# Mutating an antibody Fv against the RimM PRC barrel

The starting design was an antibody Fv modelled against the strands and neighbouring loops of the PRC barrel domain of ribosome maturation factor RimM from Clavibacter sepedonicus.

Target: PDAWYDHQLVGLKVLRDGVEVGTVSLVDHFPAQDLLHVDTPSGTVLVPFVQAIVPSVDVEAGTLVITPPLGL

Starting design: VH: QVQLQQPGAELVKPGASVKVSCKASGYTFDFFLFYWVKQRPGQGLEWIGRILAFSGAANYNQKFKGKATLTVDKSSSTAYMQLSSLTSEDSAVYYCAIAKLFVPVGLSYWGQGTSVTVSS VL: DIVMTQSQKFMSTSVGDRVSVTCKASQNINKYLAWYQQKPGQSPKALIYSASNRLSGVPDRFTGSGSGTDFTLTISNVQSEDLAEYFCQQSFGGVLTFGAGTKLELK

Folding the sequences together gives this model.
Amino acid sequence: PDAWYDHQLVGLKVLRDGVEVGTVSLVDHFPAQDLLHVDTPSGTVLVPFVQAIVPSVDVEAGTLVITPPLGL
Amino acid sequence: QVQLQQPGAELVKPGASVKVSCKASGYTFDFFLFYWVKQRPGQGLEWIGRILAFSGAANYNQKFKGKATLTVDKSSSTAYMQLSSLTSEDSAVYYCAIAKLFVPVGLSYWGQGTSVTVSS
Amino acid sequence: DIVMTQSQKFMSTSVGDRVSVTCKASQNINKYLAWYQQKPGQSPKALIYSASNRLSGVPDRFTGSGSGTDFTLTISNVQSEDLAEYFCQQSFGGVLTFGAGTKLELK
């Protein structure tokens, strides 16, 4: 399916521009949209779980890619 | 610097509705996550609901479903909370607060609060 | 809903003392716990996020600790301006909940 269970997402390494920036620690649920909590060395950040921001998820590789807005 | 502006007071009659605004600046509006919080005099804080400015998706404390409706207006950089079917139990100070997406801070910025008074 | 319990409604202290405000969650909330200070007539002010991270501008005499279910806000070298009410708040679940508050008073 197009959906992911929480246990598949929690623990994934988060990559930004090919560099590991953190780990998914929690999936925060809204109707029709989720928000990822990503633990980074400087604290937890909130990342919308939508294609534009999270273009790829690879559960077998244990990774998830983010493309935050320019300047972030 | 993030700033949140709320009206100071709203006087309303029982049974009416009120729409409380929260005008935000200092960050990209789409990347605010707005929270609304109720505080009755001398009492603690109750979370009402939250809304992602990005998508308009909202979720609510079950206690406030049917009472509160959250919306955003991107063109005016303003979040709104509408309270319906007002009773004296709705008299309280209502805060908007935000978390910023993509940065490592929690619920860091709070408005000054809107005092809603429901009186006949 | 996750219930946040602050067992002390009031705490008395003296300037220069060390005081600890406790907060207990009804289930494991990992580190998703924040602390707020509120003075009469003012909005809450965030002090700590993610259990132990101080916000910018918060004096280093405020320290947050704990994880799981038991959390503590410690104020070392209490100052008179620290007289306020302190609330914990969890953000682990889909419903945010606050502790009932602990009011810090000078003896």

All structures and binding changes came from computer predictions, not from experiments. Numbering is sequential along each chain; H: and L: mark the binder's heavy and light chains, and target residues have no prefix.

In CDR-H3, H:L101 lay against L35, L46 and P48, while H:F102 made a backbone hydrogen bond with L46 and set its ring among V47, P48, I53, P68, P69 and L72. H:F31 also met P69 and L72. CDR-H2 and H:L33 gathered around F30, with H:R50 forming a salt bridge to D28 and H:S55 a hydrogen bond to Q33. The light chain reached S25, L26 and D39.

## F to S at position H:102, V to L at H:103, N to D at L:53

This mutant was predicted to impair binding severely relative to the starting design, and it could not be placed reliably on the target. H:V103 and L:N53 had been peripheral, so losing the H:F102 ring from its hydrophobic patch was the likeliest cause, though that mutation was not tested alone.

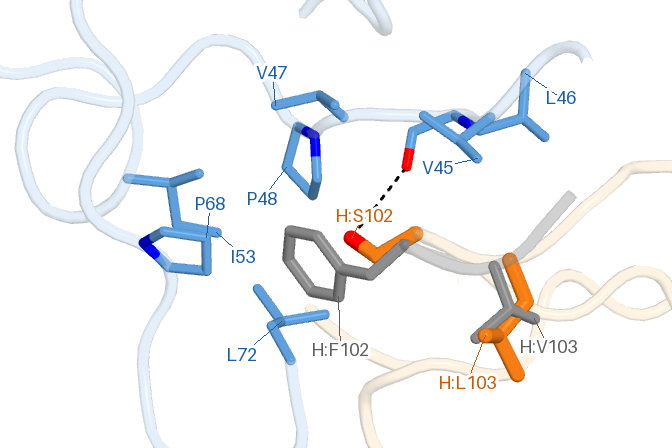
F to S at H:102 and V to L at H:103, with old side chains gray, new ones orange, and target residues including V47, P48 and I53 blue. These views use one predicted model apiece and draw its polar contacts as dashes; the text goes by what most predictions agree on, which may be fewer bonds.

## F to E at position H:31

This mutation was expected to reduce affinity sharply. Phenylalanine had rested on P69 and L72, whereas glutamate only grazed that loop, and H:A57 lost contact with F30. A charged carboxylate probably made a poor partner for this nonpolar surface.

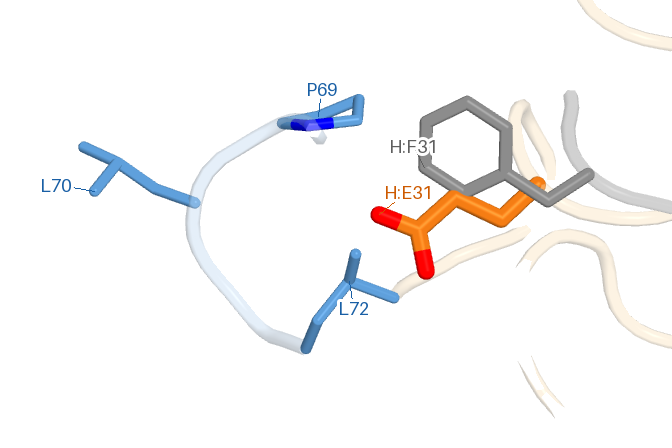
F to E at H:31, beside target P69, L70 and L72.

## R to Y at position H:50, L to F at H:101, V to W at H:103

Together these were predicted to impair binding greatly, and no dependable complex emerged. Tyrosine could not replace the salt bridge to D28, and the larger rings may have crowded CDR-H3 near L35 and L46. Their effects could not be separated.

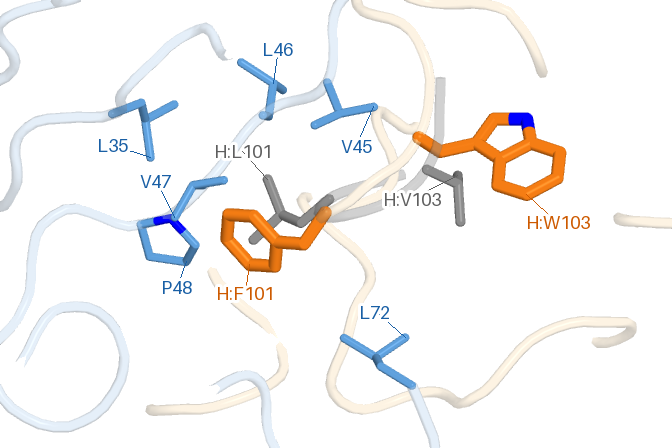
L to F at H:101 and V to W at H:103, near target L35, V45, L46 and P48.

## F to Y at position H:31, F to L at H:54, Y to F at L:32

This combination was expected to enhance affinity and became the running best. H:Y31 kept an aromatic ring on P69 and L72. H:L54 lay against P48, where phenylalanine had met V50. L:F32 gave up a hydrogen bond to S25 but rested against S25 and L26, and H:L52 lost contact with L35. A better nonpolar fit may explain the gain, but no single mutation could be credited.

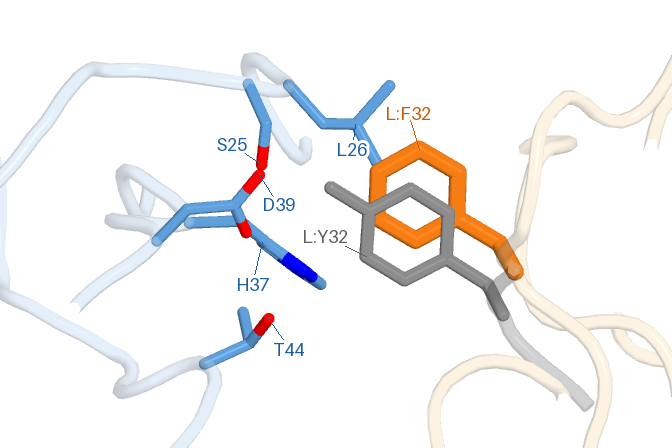
Y to F at L:32, with target S25, L26, H37, D39 and T44.

## L to Q at position H:101, V to R at H:105

The pair was predicted to impair binding. H:Q101 kept leucine's neighbours, and H:R105 made fuller contact with T44 and L46. H:L52 gained contacts, but H:Y31 lost L72, H:L54 lost P48 and H:A57 lost F30. Placing a polar amide among hydrophobic residues may have cost more than the new contacts returned.

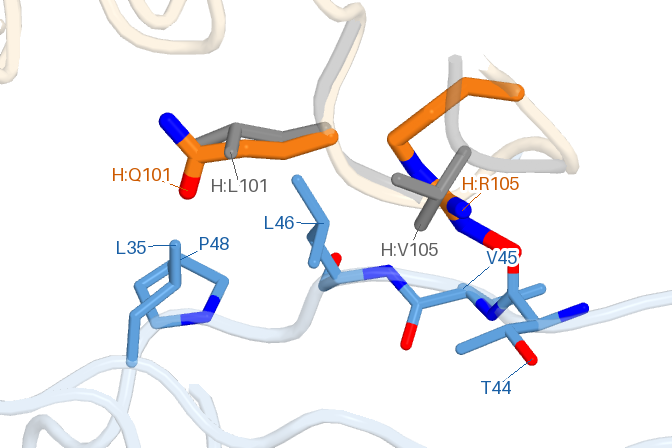
L to Q at H:101 and V to R at H:105, near target L35, T44, L46 and P48.

## Y to F at position H:27, L to I at H:33, P to T at H:104

These mutations were expected to reduce affinity substantially. H:F27 settled more closely on L72, but H:I33 only brushed F30 and H:T104 only brushed V45, where their predecessors had fitted closely. Leucine's shape or proline's rigidity may have supported that fit.

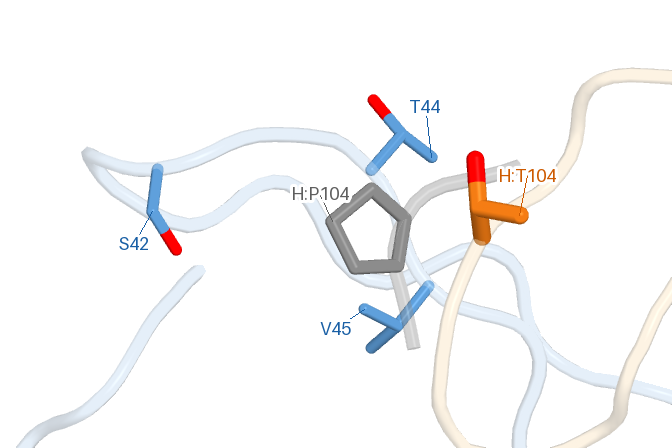
P to T at H:104, with target S42, T44 and V45.

## L to M at position H:107, N to R at L:30

Predicted to improve binding, this mutant became the running best. L:R30 formed a hydrogen bond to the backbone of S25, whereas asparagine had made no lasting contact. Position H:107 stayed off the interface, and H:L52 regained L35. Arginine's longer reach was a plausible explanation, although methionine could have helped indirectly.

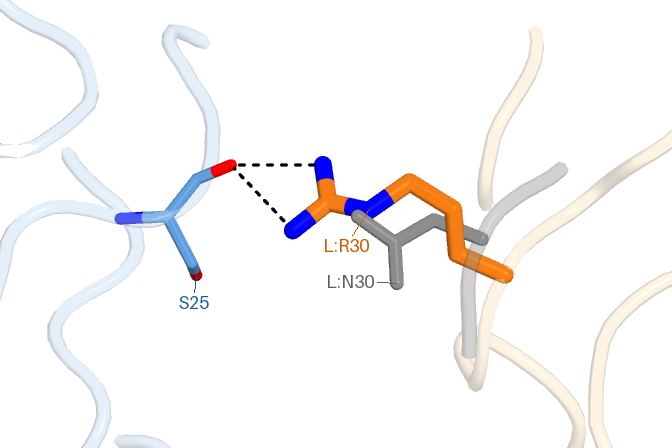
N to R at L:30, beside target S25.

## F to V at position H:102, K to N at L:31

This pair was expected to reduce affinity by a wide margin. H:V102 retained the backbone hydrogen bond with L46 and contact with P68 and L72, but no longer reached P48, I53 or P69. L:N31 lost the salt bridge to D39. Either loss could have mattered, and a new contact between H:Y31 and I53 did not compensate.

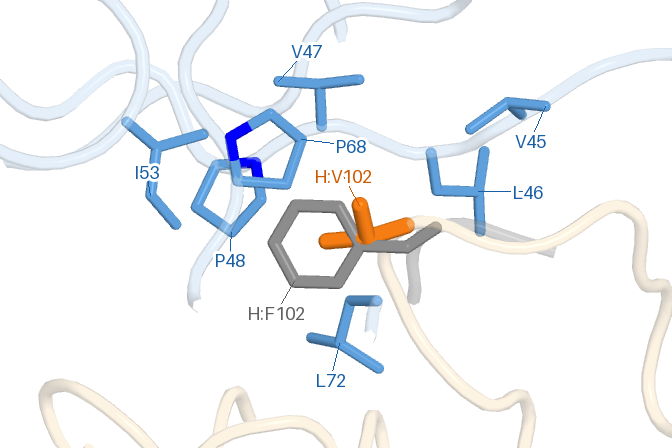
F to V at H:102, among target L46, P48, I53, P68 and L72.

## L to E at position H:101, F to V at L:92

The mutant was predicted to impair binding severely, and its position on the target was uncertain. Glutamate would have brought a charge against L35, L46 and P48, probably at a high cost in shed water. Valine also offered less surface to L26.

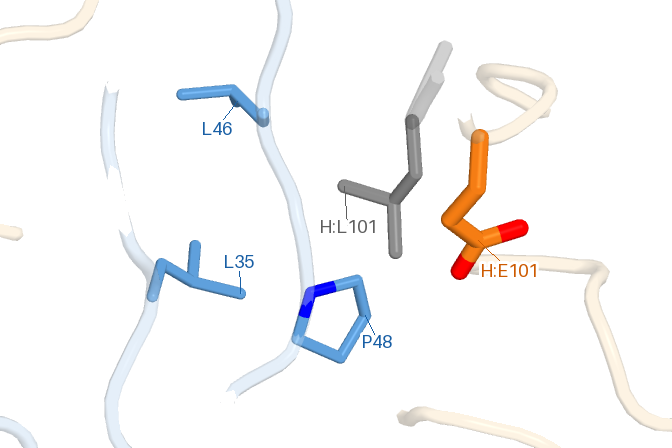
L to E at H:101, with target L35, L46 and P48.

## Y to Q at position H:27, R to K at H:50

Predicted affinity was essentially unchanged, and the mutations were not kept. H:K50 preserved both the salt bridge to D28 and the contact with F30, suggesting that either long, positive side chain could serve. Position H:27 lost L72 and H:L54 lost P48, with little apparent net cost.

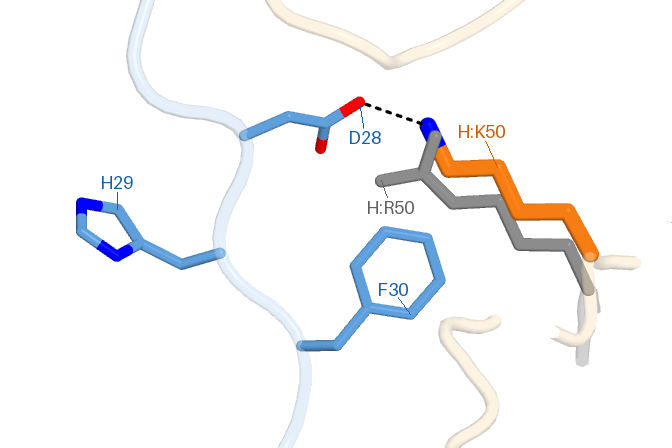
R to K at H:50, beside target D28, H29 and F30.

## N to L at position H:59

On its own, this mutation was expected to reduce affinity greatly. In the running best, asparagine had touched F30 and hydrogen-bonded to the backbone of H29. Leucine met F30 and P31 but could not make that bond, which suggested that the polar interaction was worth more than added hydrophobic contact.

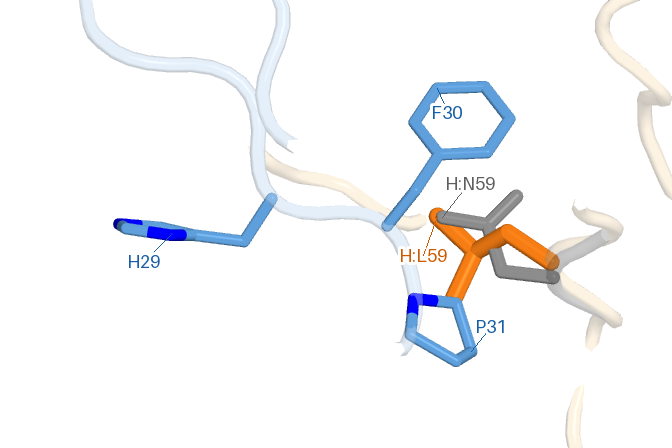
N to L at H:59, with target H29, F30 and P31.

## T to P at position H:28

This mutation was predicted to improve binding and was carried into the running best. Neither residue touched the target consistently, so contacts did not explain the result. Proline restricts the backbone and may have steadied CDR-H1, which carried H:Y27 and H:Y31.

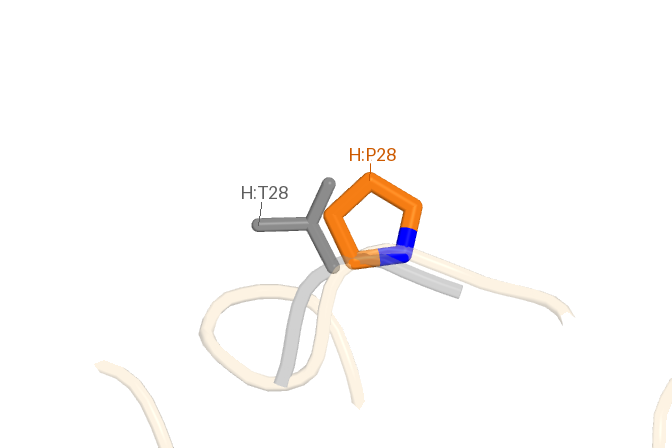
T to P at H:28, with no target residue near enough to be drawn.

## A to T at position H:58, V to E at H:103

The two mutations were expected to reduce affinity. Both positions remained at the fringe, H:58 near F30 and P31, and H:103 near T44, V45 and L46. The contacts offered no clear cause, though a charge beside that largely nonpolar strand may have been unfavourable.

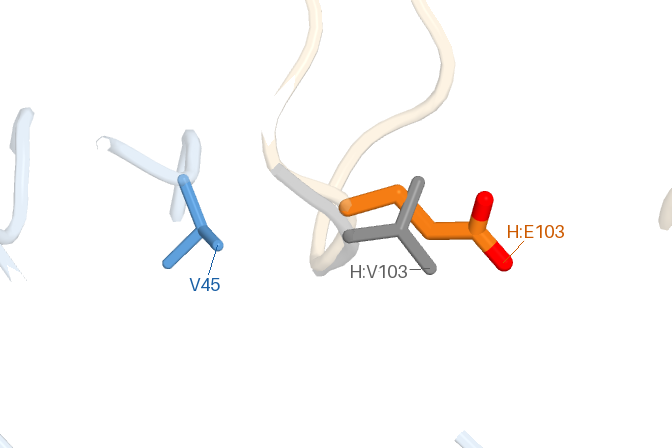
V to E at H:103, beside target V45.

## A to M at position H:57, G to R at L:94

This combination was predicted to impair binding. H:M57 lay on P31, where alanine had met F30, and the hydrogen bond from H:S55 to Q33 disappeared. L:R94 only skimmed H29. Methionine's bulk may have disturbed CDR-H2, although replacing glycine could also have contributed.

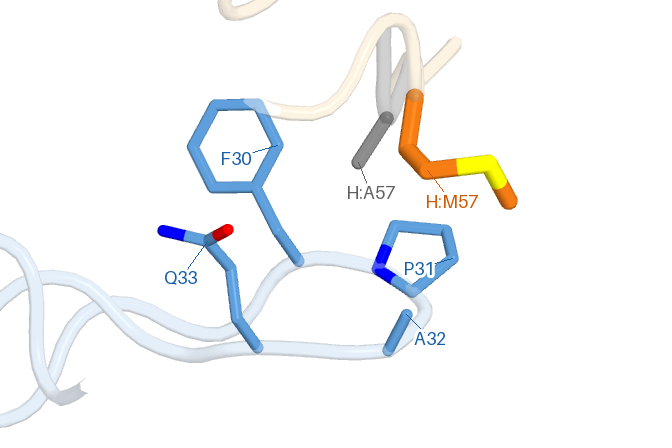
A to M at H:57, with target F30, P31, A32 and Q33.

## F to Y at position L:92

This mutation was expected to leave affinity about the same and was not carried forward. Either ring rested on L26, and the added hydroxyl appeared to make little difference.

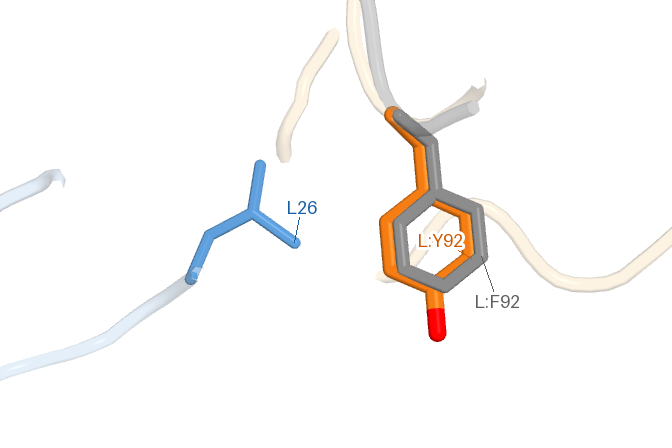
F to Y at L:92, beside target L26.

## L to R at position H:101, V to E at H:105

These mutations were predicted to impair binding drastically, leaving no trustworthy model of the complex. H:L101 had sat against L35, L46 and P48, while H:V105 had touched L46 and made a backbone hydrogen bond with T44. Charged side chains probably suited this hydrophobic region poorly.

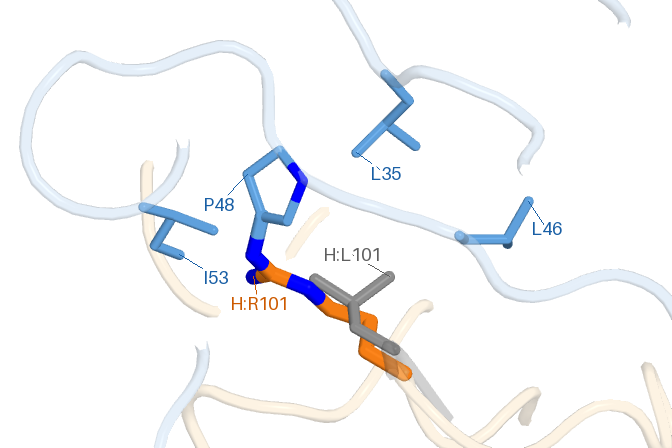
L to R at H:101, with target L35, L46, P48 and I53.

## The final design and what the target wants

The overall best was the mutant that added T to P at position H:28. It also carried H:Y31, H:L54, H:M107, L:R30 and L:F32. Together, these mutations were expected to enhance affinity greatly over the start, and the interface was predicted with confidence.

Final design: VH: QVQLQQPGAELVKPGASVKVSCKASGYPFDYFLFYWVKQRPGQGLEWIGRILALSGAANYNQKFKGKATLTVDKSSSTAYMQLSSLTSEDSAVYYCAIAKLFVPVGMSYWGQGTSVTVSS VL: DIVMTQSQKFMSTSVGDRVSVTCKASQNIRKFLAWYQQKPGQSPKALIYSASNRLSGVPDRFTGSGSGTDFTLTISNVQSEDLAEYFCQQSFGGVLTFGAGTKLELK

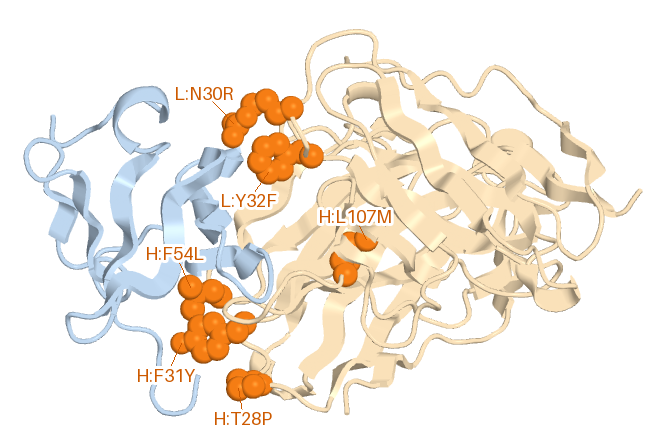
The final complex, with the target pale blue, the binder pale orange, and side chains that differ from the start as orange spheres.

The predictions favoured a hydrophobic centre: leucine at H:101 against L35, L46 and P48, phenylalanine at H:102 reaching I53 and the loop around P69, and an aromatic ring at H:31 on P69 and L72. Backbone hydrogen bonds tied CDR-H3 to T44 and L46. Every mutant that changed H:101 or H:102 fared worse, though each carried other mutations too.

Around that centre, they favoured asparagine at H:59, a positive side chain at H:50 for D28, and aromatic rings at L:32 and L:92 on L26. Proline at H:28 helped without steady contact. Support for L:R30 near S25, L:K31 at D39, H:L33 and a small H:A57 on F30, and H:P104 on V45 came only from combined mutations.

The predictions argued against polar or charged side chains on the hydrophobic patch, a smaller residue at H:102, and trading the H:N59 amide for nonpolar bulk.